# Designing a minibinder for glia maturation factor gamma

The target is glia maturation factor gamma from Caligidae, the sea lice, or possibly one domain of it.

Target sequence: MANEICTIDDELKSTLRSFRFGKSKSSSAIILKIDQKAQKVVVDEILEGITTEELLEEIPDHQPRFALYSFEMVHAADNRVSYPMCLIYFTPSGCQTELAFMYAGTKLSLVKEAQLTKVFEIRDLEEFTHEWLIEKLQK

Starting minibinder, 93 residues: SEEKKRKLRKMFYLMFPIDESIKIDELPLDEQVRIFSEKAGVPEDEVREYLKQFFDKNGNYDYDKVFKKFGKYYEDFVEMDESGMAEEYARNR

Computed backbone of the complex, before any changes:
Amino acid sequence: MANEICTIDDELKSTLRSFRFGKSKSSSAIILKIDQKAQKVVVDEILEGITTEELLEEIPDHQPRFALYSFEMVHAADNRVSYPMCLIYFTPSGCQTELAFMYAGTKLSLVKEAQLTKVFEIRDLEEFTHEWLIEKLQK
Amino acid sequence: SEEKKRKLRKMFYLMFPIDESIKIDELPLDEQVRIFSEKAGVPEDEVREYLKQFFDKNGNYDYDKVFKKFGKYYEDFVEMDESGMAEEYARNR
């Protein structure tokens, strides 16, 4: 292949757009992965009405994943509820070097496609908690 | 060229959370390998072997090989940089 990169096809672009501008006011996530042989980003799972802990339970310990996450955030000062959208790049150690670079580069394509700048990289899965996200999103 | 060096650095810094004050391509190779190994979560010997595909016969970066390998990502980087999104992304991660 001329560019040897992962593609985001029109169907996936439509799915990401629908999720980003979705109708639901609840914590939701799309988990994405790379199909290395097809060189495509594919949906692994779509989750609705889940906690941060429940999202983490769907992430493998030894494979990278992206999660586009609509986080239900209750602001302590005034009890206002918001749904900040973020991209979580789960990158546990141990994958092949080619795949690791492919995920790192594909992250840029996803950030551009999803129009997001709140991107968090998690190597140690235990760091990904509700409180951690509140802290990151308040900064 | 200096332009290609700056673009390569920026692309790598967006791919990995590398300190922008570091000119990664100008470090000794062992230090480059250590940084990429840490940021990518892969063994140093594998990173060293992987990076060789981007070098010319003298052991220097062939920037065209880098951009050929990462062509679509490079295009996405350029669009993010031109829109100002790259700086916001780097600031917020």
């Amino acid at each position: 292949m001329a560019n040897e990169i992962c593609t985001i096809d029109d169907e996936l672009k439509s799915t990401l757009r629908s999720f980003r501008f979705g109708k639901s006011k609840s914590s939701s996530a799309i988990i994405l992965k790379i199909d290395q042989k097809a060189q495509k980003v594919v949906v692994d799972e779509i989750l609705e009405g889940i906690t941060t802990e429940e999202l983490l339970e769907e992430i493998p310990d030894h494979q990278p994943r992206f999660a586009l996450y609509s986080f239900e955030m209750v602001h302590a000062a005034d009890n206002r509820v918001s749904y900040p959208m973020c991209l979580i790049y789960f990158t546990p150690s141990g994958c092949q070097t080619e795949l690791a670079f492919m995920y790192a580069g594909t992250k840029l394509s996803l950030v551009k496609e999803a129009q997001l700048t709140k991107v968090f990289e998690i190597r140690d899965l235990e760091e990904f908690t509700h409180e951690w996200l509140i802290e990151k999103l308040q900064k | 060229s200096e332009e290609k060096k700056r673009k390569l650095r920026k692309m790598f810094y967006l791919m990995f959370p590398i300190d922008e004050s570091i000119k990664i391509d100008e470090l000794p190779l062992d230090e480059q390998v250590r940084i990429f190994s840490e940021k990518a979560g892969v063994p140093e010997d594998e990173v060293r072997e992987y990076l060789k595909q981007f070098f010319d016969k003298n052991g220097n970066y062939d920037y065209d090989k880098v951009f050929k390998k990462f062509g679509k990502y490079y295009e996405d980087f350029v669009e993010m940089d031109e829109s100002g999104m790259a700086e916001e992304y780097a600031r917020n991660r």

The site follows a helical stretch of the target from Thr97 to Lys112, where hydrophobic Phe101, Ala104 and Leu108 lie among polar and charged neighbors. Loops and a strand carrying Val119 border it. All structures and binding outcomes here are computed by a prediction model, and none is measured in the laboratory.

Each mutant is made from the running best and compared with it, beginning with the starting design.

## Around target Phe101 and the flanks of the site

Q: Do the binder mutations Phe70→Trp, Glu88→Gly and Tyr89→Phe together damage predicted binding?

A: They do, severely. The binder adopts a different pose. In helix 4, Phe70 rests against target Phe101, whereas Trp70 only grazes target Glu98. In helix 5, positions 88 and 89 lose their hold on target residues including Lys107, Leu108 and Thr117. This mutant cannot show which mutation is responsible.

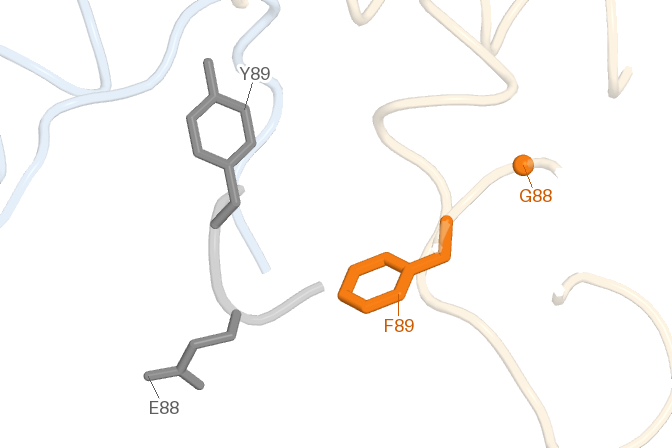
Tyr89→Phe and Glu88→Gly, with old side chains gray and new ones orange; target residues, blue in the close-ups, are too distant to appear here. Only one of the repeated predictions is pictured each time, with dashes for its possible hydrogen bonds; the text goes by what most predictions agree on, which may be fewer bonds.

Q: Is the target predicted to be bound less tightly after Phe36→Ile?

A: Yes, much less tightly. Both side chains reach from helix 2 to target Phe101, but the pose changes. A branched aliphatic group may be a poor substitute for a broad ring against this aromatic partner.

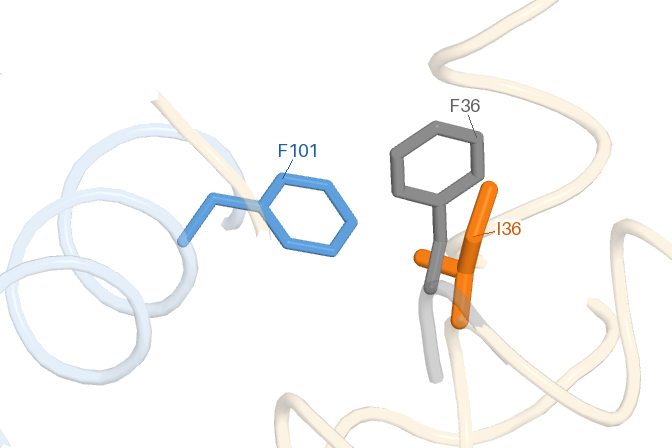
Phe36→Ile beside target Phe101, with the old binder overlaid on the new pose.

Q: Are Gly41→Asp, Lys72→Trp and Met80→Tyr together likely to harm binding?

A: Yes, the predicted harm is large. In the running best, loop residue Gly41 makes a backbone hydrogen bond with target Gly94, while Lys72 touches target Ile5 and Met80 meets target Val111 and Lys112. The mutant cannot be placed reliably, so lost loop flexibility and crowding by larger rings are only possible explanations.

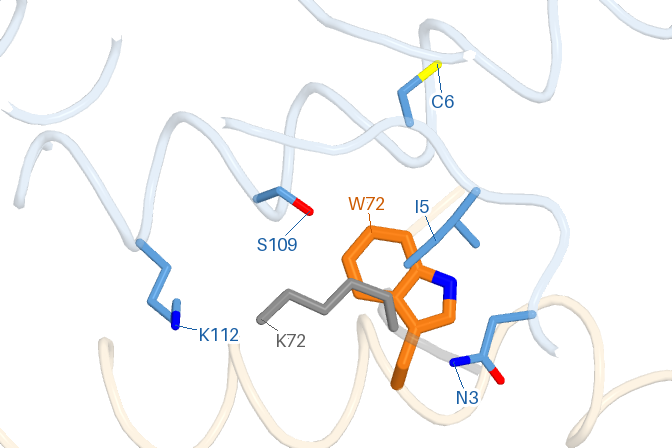
Lys72→Trp overlaid on the earlier pose, near target Asn3, Ile5, Cys6, Ser109 and Lys112.

Q: True or false: would Gly71→Ala favor predicted binding relative to the running best?

A: False; it strongly disfavors it. Neither residue at this helix 4 position keeps a target contact, yet the pose changes. The contacts offer no explanation, though the added methyl group might disturb the binder's own packing.

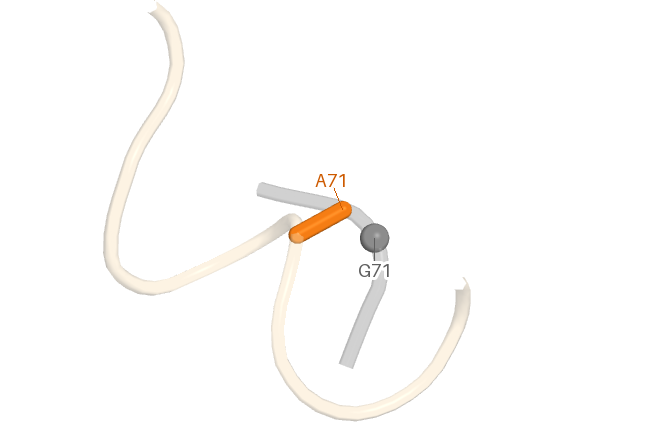
Gly71→Ala, with no target residue close enough to draw.

## The binder's terminal segments and the rim of the interface

Q: Does Tyr89→Phe alone damage predicted binding?

A: It doesn't; binding is modelled as about the same. Tyr89 hydrogen-bonds to target Lys107 and lies against Leu108, Val111 and Val119, while Phe89 keeps no lasting contact. Those interactions seem dispensable here, suggesting that the earlier triple mutant containing Phe89 suffers from its other mutations or their combination. Tyr89 stays.

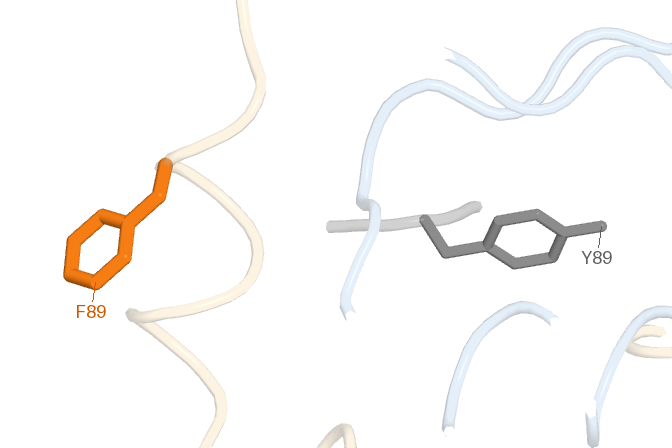
Tyr89→Phe, with no target residue within drawing range.

Q: Is the target expected to be bound less tightly after Arg93→His?

A: Yes, far less tightly. Arg93, the binder's last residue, sits near the like charge of target Lys107. Histidine could ease that repulsion, but the mutant has no dependable pose, leaving the loss unexplained.

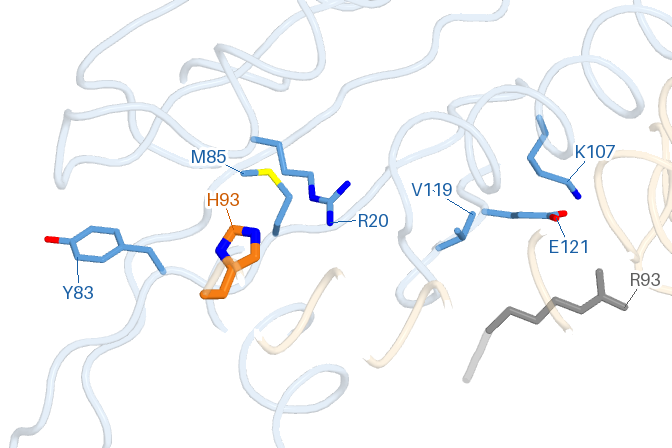
Arg93→His overlaid on the earlier pose, near target residues including Lys107, Val119 and Glu121.

Q: Is Tyr89→Gly likely to be harmful to binding?

A: Yes, it is predicted to be very harmful. Position 89 loses its contacts, as it does with phenylalanine. Binder Met15 also loses its backbone bond to target Lys107, and Asp76 its packing against target Ser109. Since phenylalanine is tolerated, a ring may support the binder's shape, whereas flexible glycine may loosen helix 5.

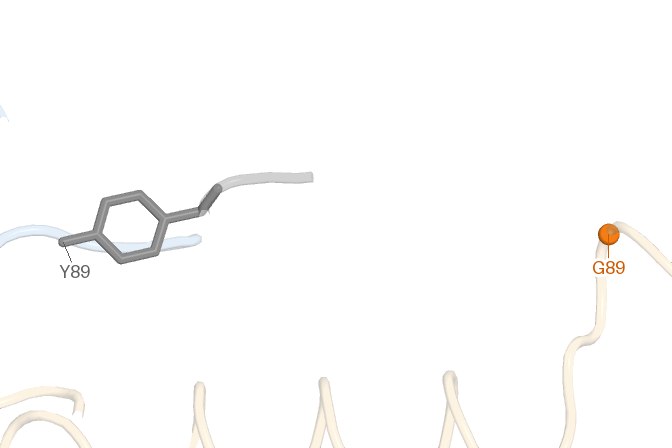
Tyr89→Gly, with no target residue near enough to show.

Q: True or false: would Lys68→Arg favor modelled binding?

A: False; it disfavors it greatly. Lys68 in helix 4 only brushes target Asn3, and Arg68 has no stable partner. Elsewhere, Met15 loses its bond to target Lys107, and Met85 leaves target Leu116 and Thr117. The local contacts do not explain so large an effect from a swap that preserves charge.

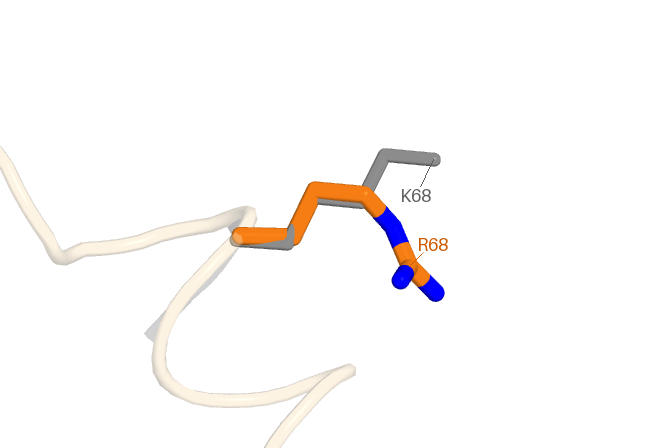
Lys68→Arg, with no target residue close enough to appear.

Q: Does Met11→Trp damage predicted binding?

A: It does, badly. Neither side chain in helix 1 holds on to the target, but the binder sits differently. The bulky indole may act indirectly by displacing neighboring parts of the binder. The starting design remains the running best.

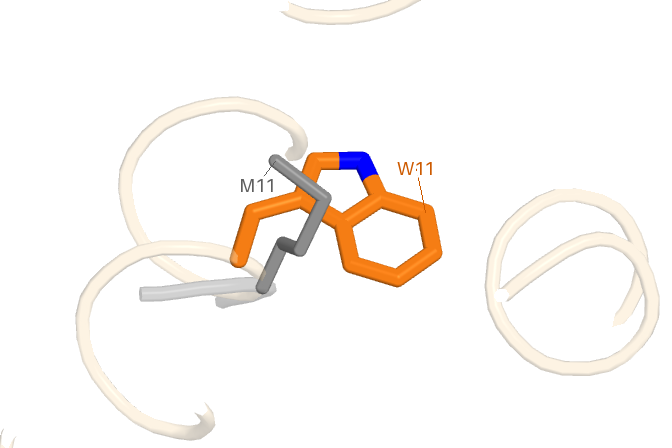
Met11→Trp, with the target too distant to draw.

## Along target Gly105 to Leu108 and the adjoining strand

Q: Is the target predicted to be bound less tightly after Tyr73→Phe?

A: No, more tightly. Tyr73 in helix 4 touches target Ile5, Gly105 and Thr106, and hydrogen-bonds to the threonine. Phe73 gives up that bond and lies against Gly105 and Leu108. Without its hydroxyl, the ring probably settles better onto this nonpolar patch, where glycine leaves room. Phe73 joins the running best.

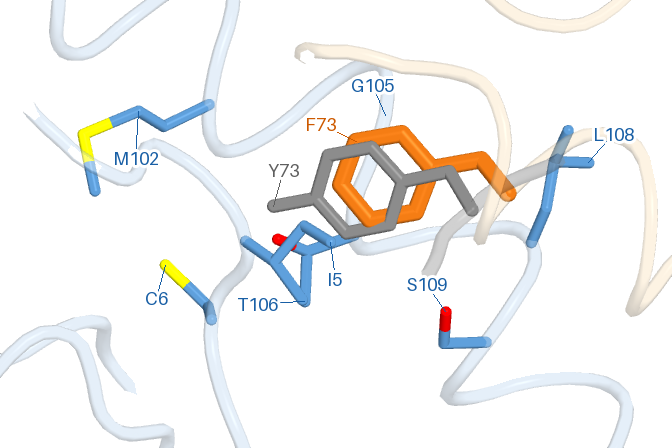
Tyr73→Phe among target residues including Ile5, Gly105, Thr106 and Leu108.

Q: Is Leu14→Tyr likely to harm binding?

A: No, it is predicted to be roughly neutral. This helix 1 position keeps its backbone hydrogen bond to target Lys107, an interaction either residue can supply. Tyr14 adds packing against target Leu108, and Tyr89 against target Lys107, without clear benefit. Leu14 stays.

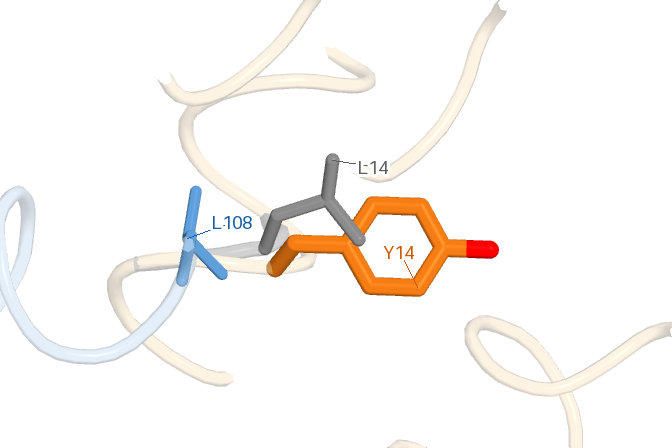
Leu14→Tyr beside target Leu108.

Q: True or false: would Arg93→Gln favor predicted binding?

A: False; the prediction is essentially unchanged. Gln93 removes the like charge near target Lys107 and hydrogen-bonds to the backbone of target Val119. Asn92 gains a bond to target Thr117, but Met15 loses its bond to Lys107, so the effects may cancel. Neither glutamine nor histidine suggests that removing this charge is enough to help. Arg93 stays.

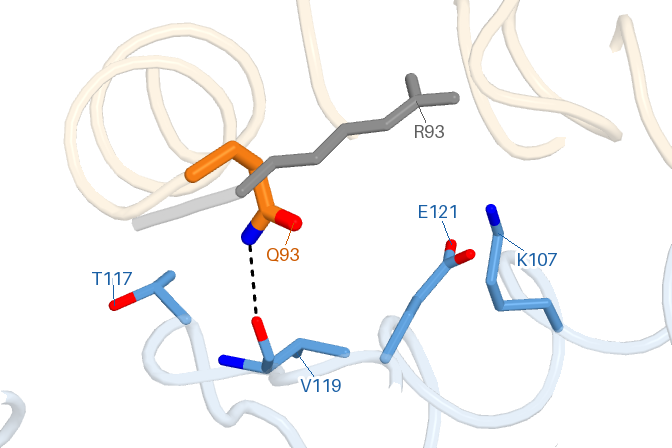
Arg93→Gln near target Lys107, Thr117, Val119 and Glu121.

## Around target Lys112

Q: Do Pro28→Ser, Phe67→Tyr and Glu79→Asp together damage predicted binding?

A: They do, heavily. Loop position 28 and helix 4 position 67 have no regular target partner before or after, and Asp79 preserves Glu79's salt bridge to target Lys112. However, Leu14 loses its bond to target Lys107, and Phe73 leaves target Leu108. A shift within the binder is plausible, but no single mutation can be blamed. None is kept from this mutant.

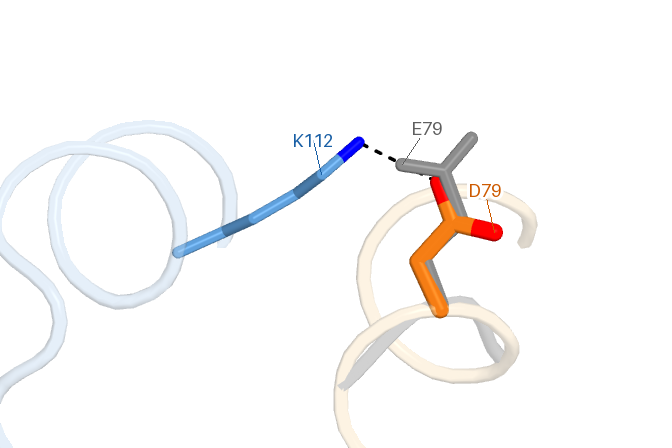
Glu79→Asp beside target Lys112.

Q: Is the target expected to be bound less tightly after Met85→Gln?

A: No, more tightly. Met85 in helix 5 rests on target Gln115 and Thr117, while Gln85 has no persistent contact. The salt bridge from Lys69 to target Glu98 also disappears, as does some packing by Asp76 and Met80. These losses do not explain the gain, though a polar residue may suit an exposed position. Gln85 is carried forward.

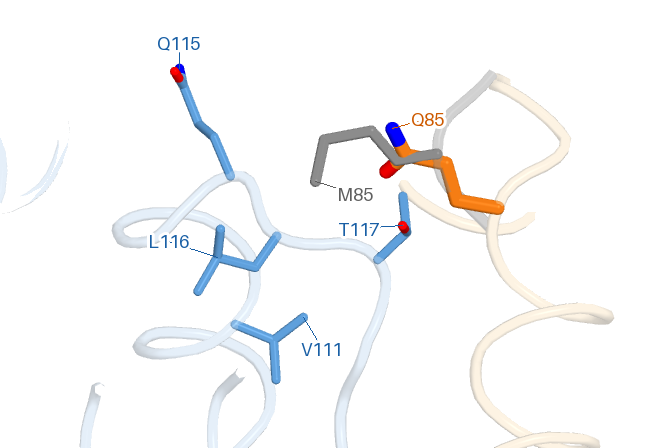
Met85→Gln near target Val111, Gln115, Leu116 and Thr117.

Q: Are Pro17→Asp, Lys39→Asp and Glu79→Asp together likely to harm binding?

A: No, they are predicted to help. Loop position 17 still has no steady partner, position 39 in helix 2 keeps its backbone bond to target Arg123, and position 79 keeps its salt bridge to target Lys112. Elsewhere, Val47 meets target Thr97, the Lys69 backbone bonds to target Asn3, and Arg93 forms a salt bridge with target Glu121. Added negative charge may suit the site's basic residues, but the credit cannot be divided. All three mutations join the running best.

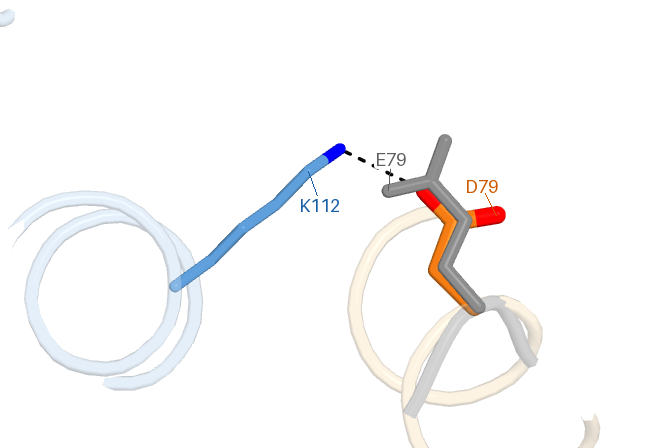
Glu79→Asp, shown with target Lys112.

Q: True or false: would Asp79→Lys favor modelled binding?

A: False; it sharply disfavors it. The salt bridge from helix 4 to target Lys112 becomes a meeting of positive charges, and Asp76 loses its packing against target Ser109. Both glutamate and aspartate make the bridge, so charge reversal is the probable cause.

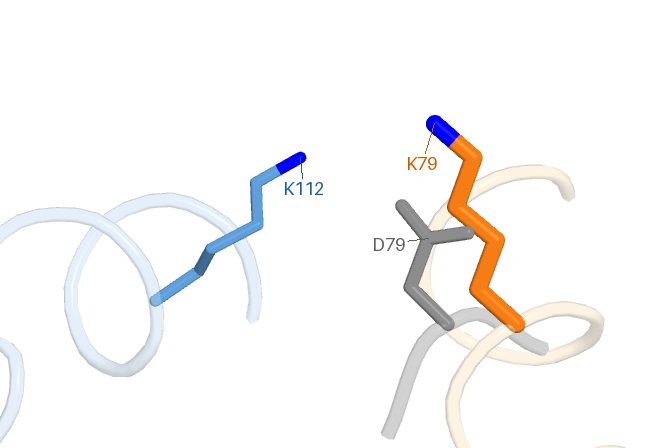
Asp79→Lys beside target Lys112.

Q: Does Asp76→Ser damage predicted binding?

A: It does, by a wide margin. Asp76 in helix 4 lies against target Leu108, hydrogen-bonds to both the backbone and side chain of Ser109, and forms a salt bridge with Lys112. Ser76 only skims Ser109. Serine appears too short, and lacks the charge, to sustain this network, and contacts gained elsewhere do not compensate.

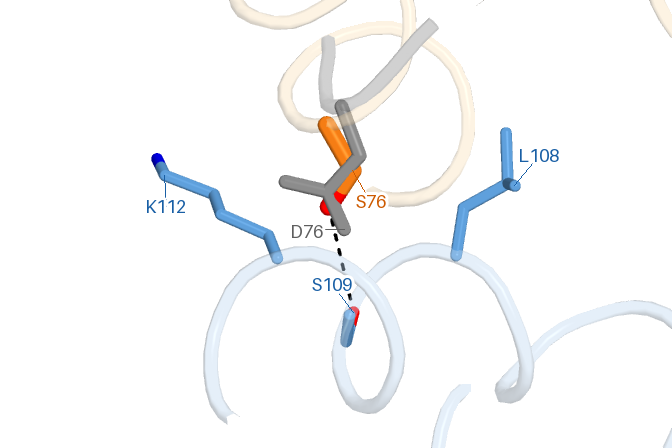
Asp76→Ser with target Leu108, Ser109 and Lys112.

## Around target Thr97 and Glu98

Q: Is the target predicted to be bound less tightly after Tyr50→His?

A: Yes, much less tightly. Both rings reach from helix 3 to target Thr97, Glu98 and Phe101, but the surrounding contacts rearrange. Met15 trades target Phe101 for Gly105 and Leu108, Gly41 loses its bond with target Gly94, and Val47 leaves target Thr97. The smaller, more polar ring may support this end of the interface less well. Tyr50 stays.

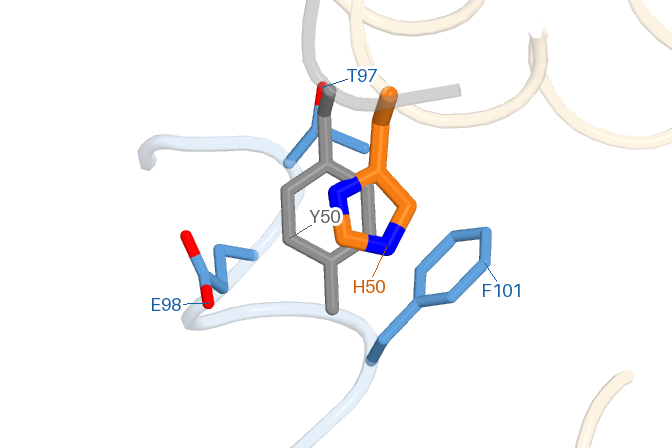
Tyr50→His against target Thr97, Glu98 and Phe101.

## The whole interface

The overall best design carries Tyr73→Phe, Met85→Gln, Pro17→Asp, Lys39→Asp and Glu79→Asp. It is predicted to bind far better than the starting design, and its interface is modelled with confidence.

Final sequence: SEEKKRKLRKMFYLMFDIDESIKIDELPLDEQVRIFSEDAGVPEDEVREYLKQFFDKNGNYDYDKVFKKFGKFYEDFVDMDESGQAEEYARNR

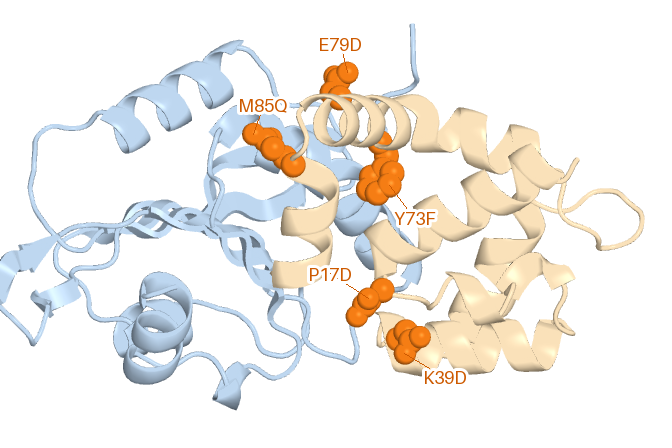
The final complex, with the target pale blue, the binder pale orange and the side chains that differ from the start as orange spheres.

The predictions favor a hydrophobic center with acidic residues beside it. Binder Met15, Phe16, Phe36, Tyr50 and Phe70 surround target Phe101, with phenylalanine preferred over isoleucine at 36 and tyrosine over histidine at 50. At 73, a ring without a hydroxyl suits target Gly105 and Leu108. Aspartate is favored at 76, facing target Ser109 and Lys112, and a negative charge at 79, also facing Lys112.

Binder positions 14, 15, 39 and 41 supply backbone hydrogen bonds, so their placement probably matters. Toward the C-terminus, the predictions favor glutamine over methionine at 85, and accept tyrosine or phenylalanine at 89 and arginine or glutamine at 93.

They argue against lysine at 79, serine at 76, glycine at 89 and histidine at 93. They also favor leaving Met11, Lys68 and Gly71 alone: these residues make little or no contact with the target, yet the larger replacement tried at each greatly weakens predicted binding.